# Nanobody design against the gas vesicle protein GvpO

The target was GvpO from Bacillaceae, a protein associated with gas vesicle formation; the sequence used may represent one domain of it. The binding site spanned the end of a helix and a stretch of β-strand, along with neighbouring loops and strands.

Target sequence: MKTEEIISTTKDYFREYLAPVHRITAITSRGKNWEVGVEVIEEKEYMKRYGRDQLIGTYLVRLDEDLEVTSFERTSLRKRTSTSIHGEEEAE

The binder was a nanobody (VHH) of 116 residues.

Starting sequence: EVQLVESGGGLVQAGGSLGLSCSASGLGANLLPMGWYRQAPGKQREFVARIILSGITDYADTVKGRFTISRDNAKNTVYLQMNSLKPEDTAVYYCSSPLNPKTQYWGQGTLVTVSS

Backbone model:
């Protein structure tokens, strides 16, 4: 299915190029292209030993009709202890 | 489009150390993988080191233990610290950043010469 292929491709890209996906938050069709919302749990190396202050990065990822990643941007970066509700920067 | 500019190349004695830097600019450049390749005269360009957003690093076997790659996200700059340099490390060093398997950005290169 198209949606499953988009999810798999996005997860593979993040694992290889960025960081493992925590979850896929949205999949939106944009004509022949796709936009995918992605969350990543990011850890500061110093804090790994104590295992606490993790960060959550929210990303907007763009895929073309062949499901190749053409661009992405980090839309927010927040401490994990807070629930991130504001992944979109434009309207605020 | 990502632009990469290397600096720090020069002449150094065997056993010495040298630090290279690569400044990245352009949309999304601060999040892409960044790394180094090198090309010695008459040889093919070869992989040296790479760092990705998560902090995972990868090194060619020939440089492990001697070279260290690091990244300053605030400055959008990647560094290659080269220690215990050998004449075999003489090459033009290129900064590199892949967007996907088909698209890879390259700097113009910086020459490192290691004299015996």
């Amino acid at each position: 299915m198209k949606t499953e292929e988009i999810i798999s491709t996005t997860k593979d890209y993040f694992r290889e190029y960025l960081a493992p996906v925590h979850r896929i938050t949205a999949i939106t069709s944009r004509g022949k292209n796709w936009e995918v919302g992605v969350e990543v749990i990011e850890e500061k190396e110093y804090m790994k030993r104590y295992g606490r202050d993790q960060l959550i990065g929210t990303y907007l990822v763009r895929l073309d009709e062949d499901l190749e990643v053409t661009s992405f941007e980090r839309t927010s970066l927040r401490k994990r202890t807070s629930t991130s509700i504001h992944g979109e920067e434009e309207a605020e | 489009e990502v632009q990469l500019v290397e600096s720090g190349g020069g002449l150094v004695q065997a056993g010495g150390s040298l630090g290279l830097s690569c400044s990245a600019s352009g949309l999304g450049a601060n999040l892409l993988p960044m790394g180094w390749y090198r090309q010695a005269p008459g040889k093919q360009r070869e992989f040296v080191a790479r760092i990705i957003l998560s902090g995972i690093t990868d090194y060619a076997d020939t440089v492990k233990g001697r070279f260290t790659i690091s990244r300053d996200n605030a400055k959008n700059t990647v560094y290659l610290q080269m220690n215990s340099l050998k004449p075999e490390d003489t090459a033009v060093y290129y900064c590199s950043s892949p967007l996907n398997p088909k698209t890879q950005y390259w700097g113009q290169g910086t020459l490192v010469t290691v004299s015996s």

Residues are numbered sequentially along each chain, not by an antibody numbering scheme. All structures and outcomes were computed rather than measured, with each substitution judged by its modelled interface.

On the target, the helix supplied Tyr13, Glu16, Tyr17 and Leu18, followed by Ala19 in a loop. Another loop, holding Glu68 and Val69, led into the strand from Thr70 to Arg74, and Glu42 and Tyr59 lay nearby. In the starting model, the binder's CDR1 touched both strand and helix, CDR2 lay against the helix end, and CDR3 reached from the helix across to Glu68.

Each trial was made on, and compared with, the best design so far, here called the reference.

## CDR2 and CDR3 around the helix

Trial 1 changed Ser54 to Thr in CDR2, which was predicted to diminish binding. Ser54 had rested against the target's Ala19 and hydrogen-bonded to the backbone of Leu18, using both its own backbone and its side chain. The variant could not be placed reliably on the target. Threonine keeps the hydroxyl but adds a branching methyl group, which may be hard to fit so close to the target's main chain.

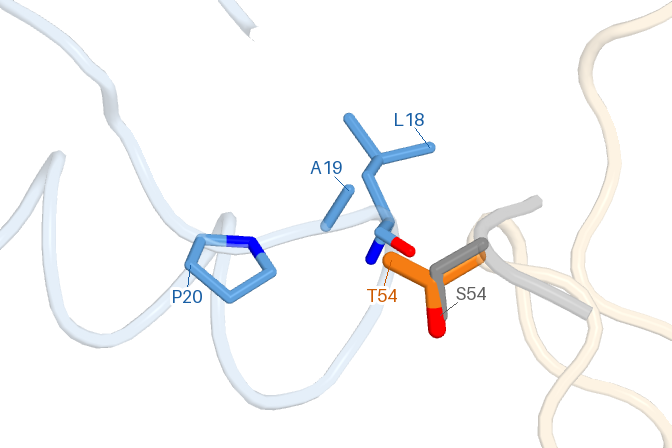
Ser54 to Thr laid onto the earlier pose near Leu18, Ala19 and Pro20, with the old side chain gray, the new one orange and target residues blue. Dashes in these pictures mark polar contacts in a single prediction; the text follows the consensus of the predictions, so the two can differ.

In trial 2, Ile52 to Met, also in CDR2, the modelled interface deteriorated. Ile52 had sat against the ring of the target's Tyr17, whereas the methionine variant had no dependable binding mode. Both residues are hydrophobic, so the compact, branched shape of isoleucine may suit this spot better than a long, flexible chain.

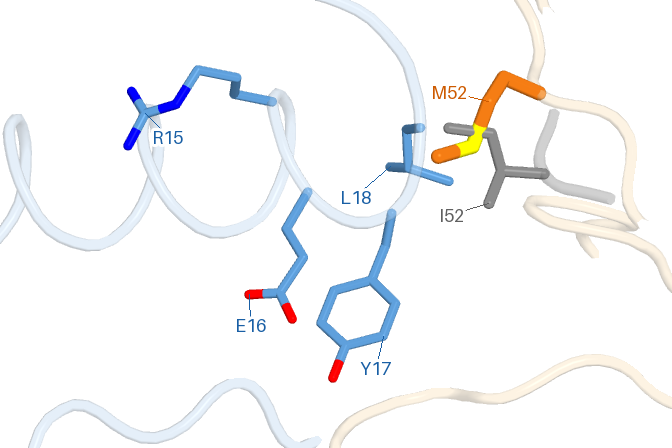
Ile52 to Met, with target residues Arg15, Glu16, Tyr17 and Leu18.

Trial 3 combined Leu53 to Gln in CDR2 with Asn100 to Lys in CDR3, for a predicted loss. Leu53 had contacted the target's Leu18 and Tyr59, while Asn100 had hydrogen-bonded to Glu68 and the backbone of Val69. The model found no convincing arrangement for the variant. Glutamine makes a hydrophobic contact polar, and lysine, though opposite in charge to Glu68, lacks asparagine's short amide. Either could have been responsible.

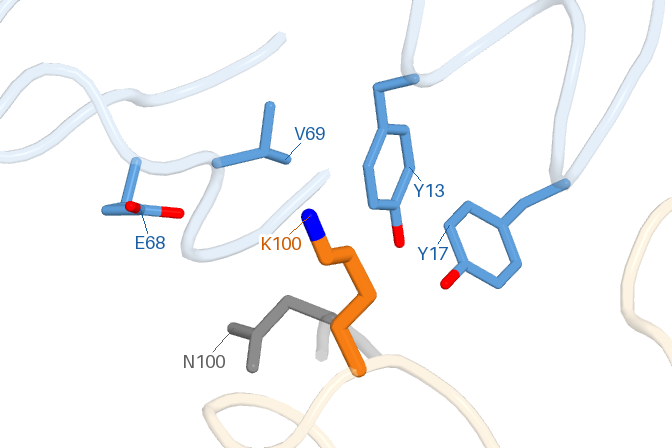
Asn100 to Lys, with target residues Tyr13, Tyr17, Glu68 and Val69.

With Leu99 to His in CDR3, trial 4 was predicted to bind more weakly. Leu99 had lain against the target's Thr70, its backbone hydrogen-bonded to Tyr13. Histidine could in principle keep that backbone bond, yet the variant's placement was uncertain. A polar ring was probably a poor replacement for the aliphatic side chain. The starting design remained the reference.

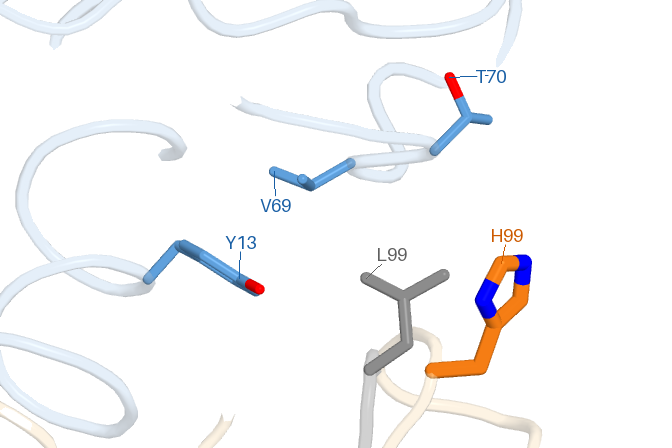
Leu99 to His laid onto the earlier pose, near the target's Tyr13, Val69 and Thr70.

## CDR3 and CDR1 around Phe72

Trial 5 changed Pro98 to Ala in CDR3, and the modelled interface improved. Proline had pressed against the target's Tyr17, which alanine only grazed, but the neighbouring Leu99 gained a contact with the target's Phe72. Removing the proline ring may have freed the loop to settle against the strand, so that giving up one contact allowed a more useful one. This design became the reference.

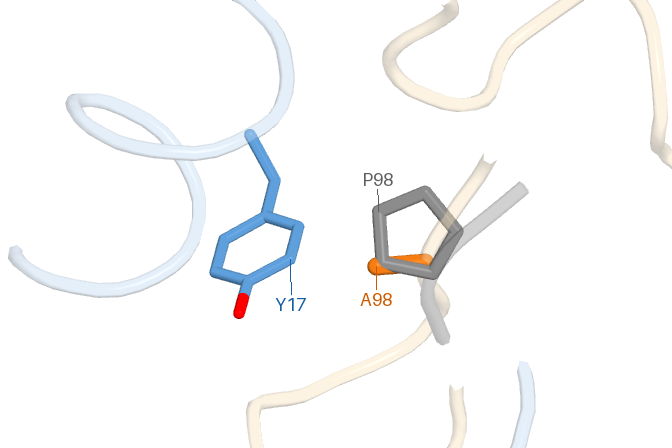
Pro98 to Ala beside the target's Tyr17.

Trial 6, Gly28 to Leu in CDR1, was predicted to boost binding. Glycine had made no consistent contact, whereas leucine reached the target's Phe72, already met by the binder's Leu31, Leu32 and Leu99. The benefit plausibly came from covering more of the aromatic ring with nonpolar surface. Leu28 was carried forward alongside Ala98.

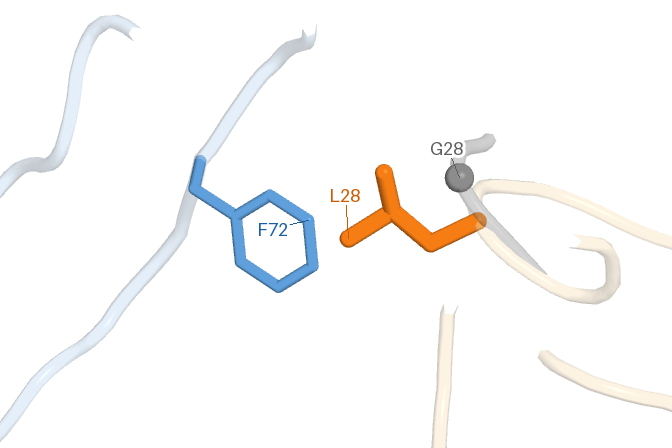
Gly28 to Leu beside the target's Phe72.

Trial 7 paired Leu31 to Val in CDR1 with a return of Ala98 to Pro, and the predicted loss was large. The shorter valine still touched the target's Phe72 but no longer reached Arg74, while proline recovered its contact with Tyr17. Proline had already fared worse than alanine here, so it probably contributed, though the share due to valine could not be separated. Neither substitution was kept.

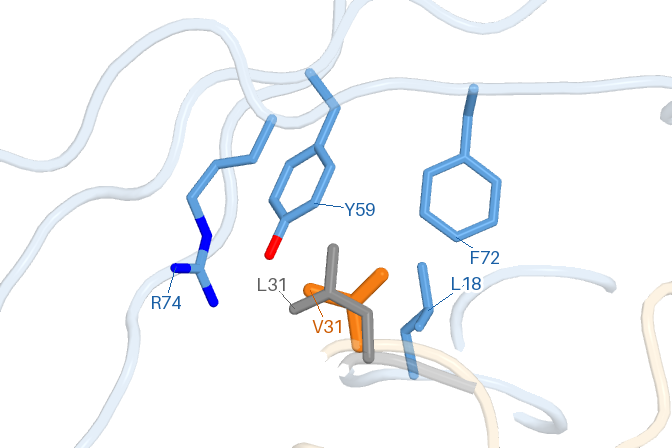
Leu31 to Val, with target residues Leu18, Tyr59, Phe72 and Arg74.

## The contacts at Leu18 and Thr70

In trial 8, Arg50 to Gly and Ser54 to Asp in CDR2 were together predicted to diminish binding sharply. Arg50, which began in a salt bridge with the target's Glu16, was hydrogen-bonded to that residue's backbone in the reference. Ser54 still paired backbone to backbone with Leu18. No credible complex emerged for the variant. Glycine removes the arginine side chain altogether, and aspartate brings a negative charge close to backbone carbonyls; either or both may have been costly.

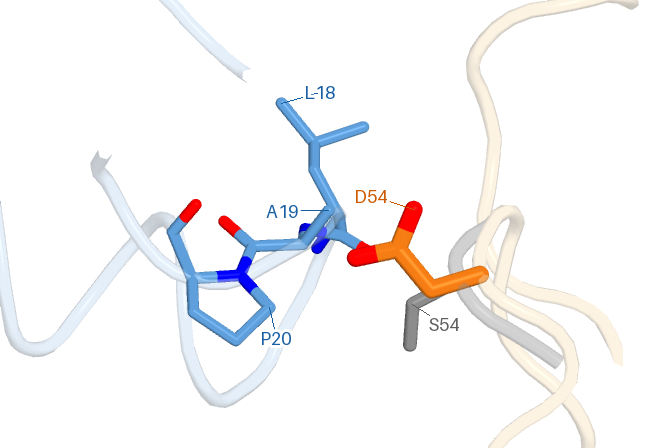
Ser54 to Asp laid onto the earlier pose, near the target's Leu18, Ala19 and Pro20.

The modelled interface deteriorated in trial 9, which made Leu53 to Ile and Leu99 to Phe. Ile53 stayed against the target's Leu18 but lacked the backbone hydrogen bond that Leu53 made to it in this reference. Phe99 kept the contacts with Tyr13, Thr70 and Phe72 and added Val69 and Ser71, while the binder's Asn100 lost its hydrogen bond to the Val69 backbone. The wider contact may have come at the expense of backbone hydrogen bonding, but neither substitution was tested alone.

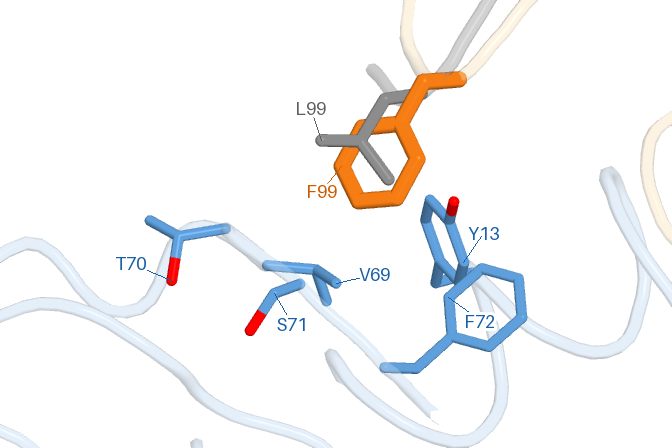
Leu99 to Phe, with the target's Tyr13 and the stretch from Val69 to Phe72.

Trial 10 introduced Ser54 to Leu and Leu99 to Tyr, and the variant was predicted to bind far more weakly. Both positions, formerly against the target's Ala19 and its Thr70 and Phe72 respectively, received bulkier side chains, and the model could not settle on a binding mode. Crowding at either would agree with the earlier trials, although the cause was not isolated. The trial 6 design remained the reference.

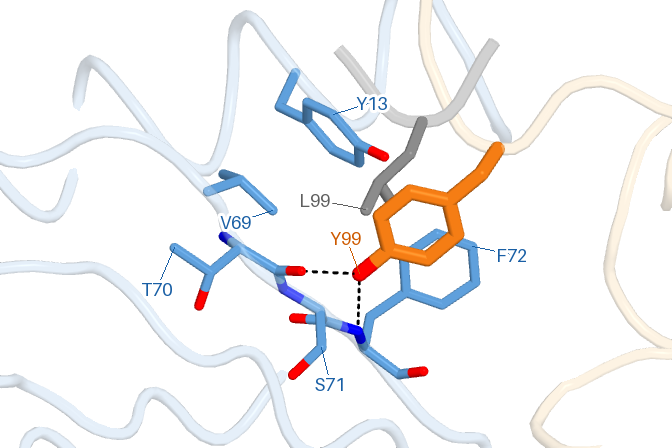
Leu99 to Tyr, with target residues Tyr13, Val69, Thr70, Ser71 and Phe72.

## Glu68 and positions outside the contact surface

Trial 11 combined Met34 to Leu in CDR1 with Lys102 to His in CDR3, for a predicted gain. Position 34 had no steady contact with the target before or after. Lys102 had formed a salt bridge with the target's Glu68, and histidine stayed against that residue with a hydrogen bond instead. The less flexible histidine may have fitted better, or Leu34 may have helped from within the nanobody. Both passed into the new reference, with the credit unresolved.

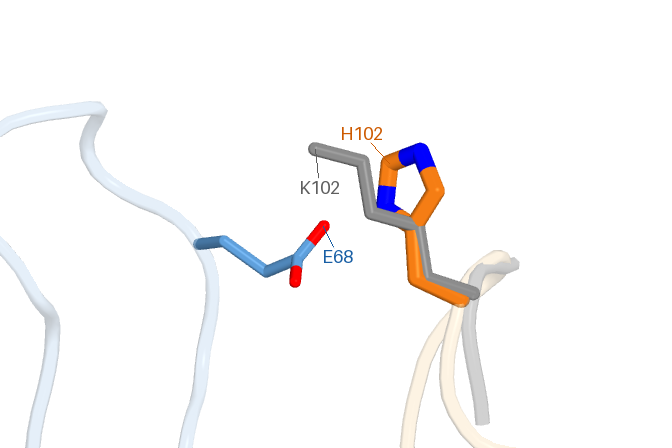
Lys102 to His beside the target's Glu68.

Asp58 to Glu in CDR2, trial 12, left predicted binding about the same. Neither side chain engaged the target, so lengthening the acid while keeping its charge presumably had little to act on. The reference kept Asp58.

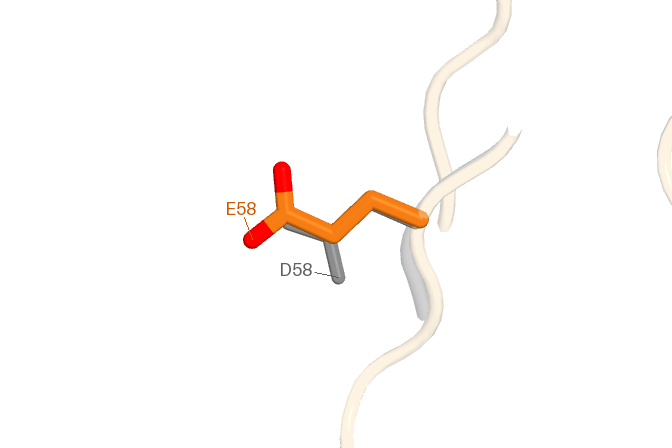
Asp58 to Glu, with no target residue close enough to be drawn.

Trial 13 changed Ala29 to Ser in CDR1, with no appreciable effect on the modelled interface. Although it adjoined the binder's Leu28, this position made no lasting target contact as either residue, and the added hydroxyl found no partner on GvpO. The substitution was not adopted.

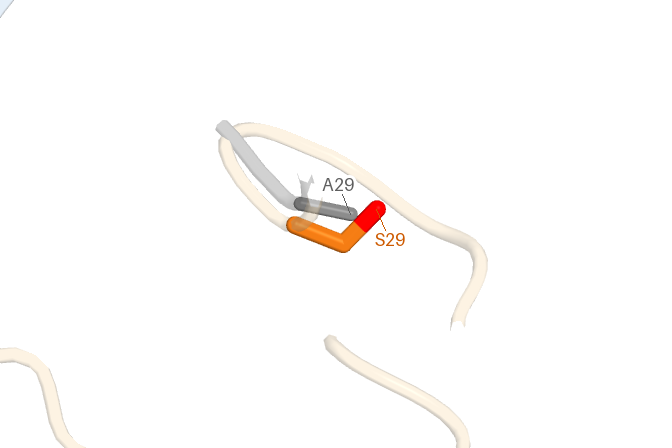
Ala29 to Ser, with no target residue near enough to appear.

## CDR2 and CDR1 near Arg74 and Tyr17

Trial 14, Leu53 to Lys, brought a predicted loss. Lysine preserved the contact with the target's Leu18 and formed a salt bridge with Glu42, and the binder's Ser54 regained its side-chain hydrogen bond to the Leu18 backbone. However, the new positive charge also lay close to the target's Arg74. That repulsion, along with the loss of leucine's branched hydrophobic shape, may have outweighed the new bonds.

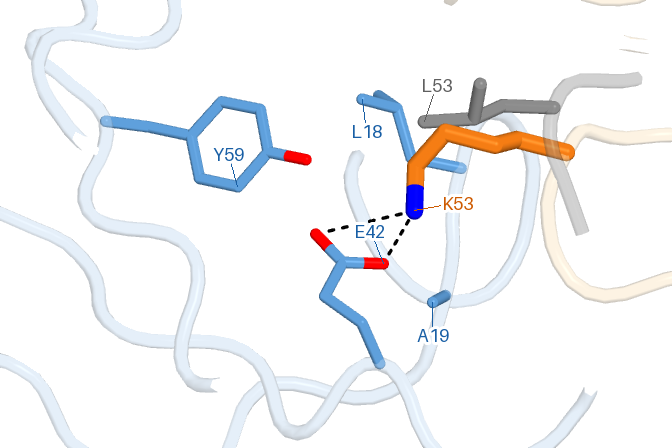
Leu53 to Lys, with target residues Leu18, Ala19, Glu42 and Tyr59.

In trial 15, Ala29 to Ser was repeated together with Asn30 to Ser, and predicted binding was essentially unchanged. Asn30 had only brushed the target's Arg74, and neither serine made a consistent contact. That marginal touch appeared dispensable, and the reference stayed as it was.

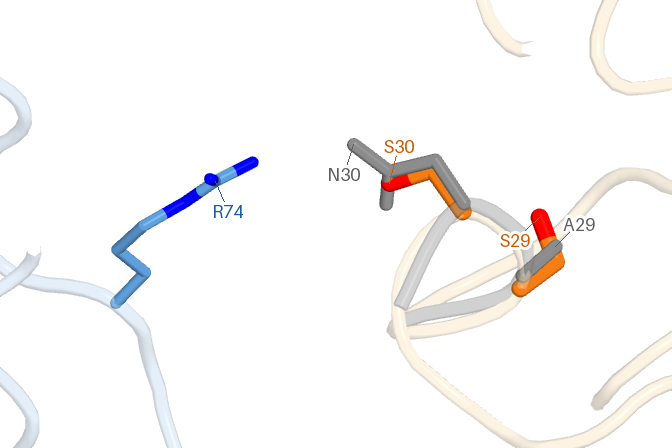
Ala29 to Ser and Asn30 to Ser, with the target's Arg74.

Trial 16 made Leu32 to Phe in CDR1 and Ile52 to Thr in CDR2, and the modelled interface deteriorated severely. Leu32 had lain against the target's Phe72, and Ile52 against Glu16 and Tyr17; the variant had no reliable placement. Phenylalanine may have crowded the leucines around Phe72, while threonine keeps isoleucine's branching but offers Tyr17 less nonpolar surface. Their separate effects remained unknown.

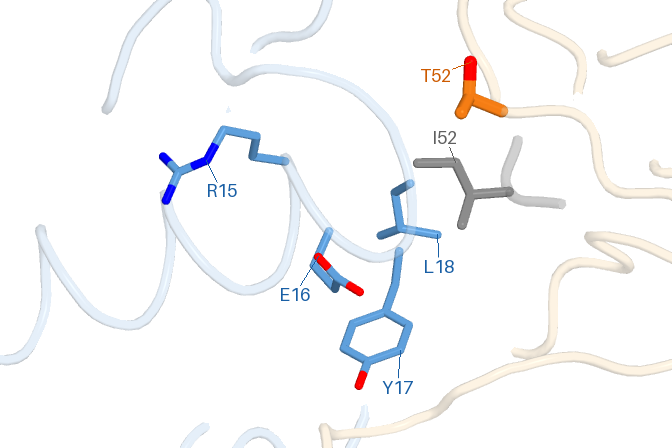
Ile52 to Thr, with target residues Arg15, Glu16, Tyr17 and Leu18.

## The assembled interface

The best design overall came from trial 11 and carried Gly28 to Leu, Met34 to Leu, Pro98 to Ala and Lys102 to His. It was predicted to bind far more tightly than the starting nanobody, although confidence in its modelled interface was only moderate.

Final sequence: EVQLVESGGGLVQAGGSLGLSCSASGLLANLLPLGWYRQAPGKQREFVARIILSGITDYADTVKGRFTISRDNAKNTVYLQMNSLKPEDTAVYYCSSALNPHTQYWGQGTLVTVSS

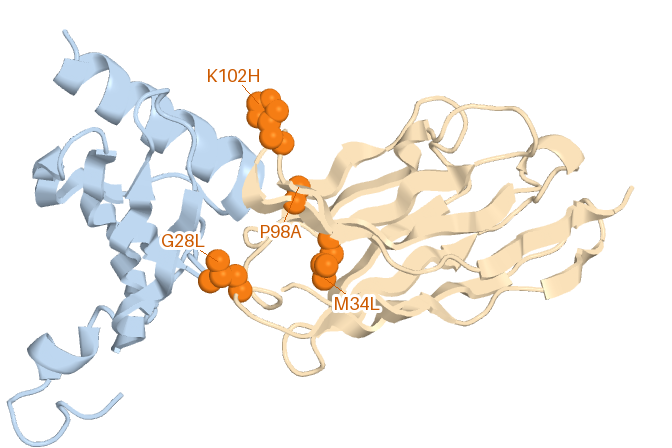
The whole final complex, with the target pale blue, the binder pale orange and side chains that differ from the start as orange spheres.

The predictions favored aliphatic cover for the target's Phe72, supplied by binder leucines at 28, 31, 32 and 99, with alanine rather than proline at 98. Along the helix, they favored Ile52 against Tyr17, which the untested Pro33 also contacted, and Leu53 against Leu18. Position 54 did best as a small serine, its backbone paired with that of Leu18. At the target's Glu68 and Val69, the best model used the hydrogen-bonding side chains of Asn100 and His102, with no need for a salt bridge. Binder positions 29, 30 and 58 tolerated the conservative changes tried.

The same predictions argued against larger side chains at 54, rings at 99, methionine at 52 and a positive charge at 53, near the target's Arg74. Shortening Leu31, enlarging Leu32, making 52 polar and replacing Arg50 or Asn100 also merit caution, though each was tested only within a pair. Overall, the models favored close-fitting nonpolar side chains around Phe72, Tyr17 and Leu18, with the hydrogen bonds to the target's backbone left intact.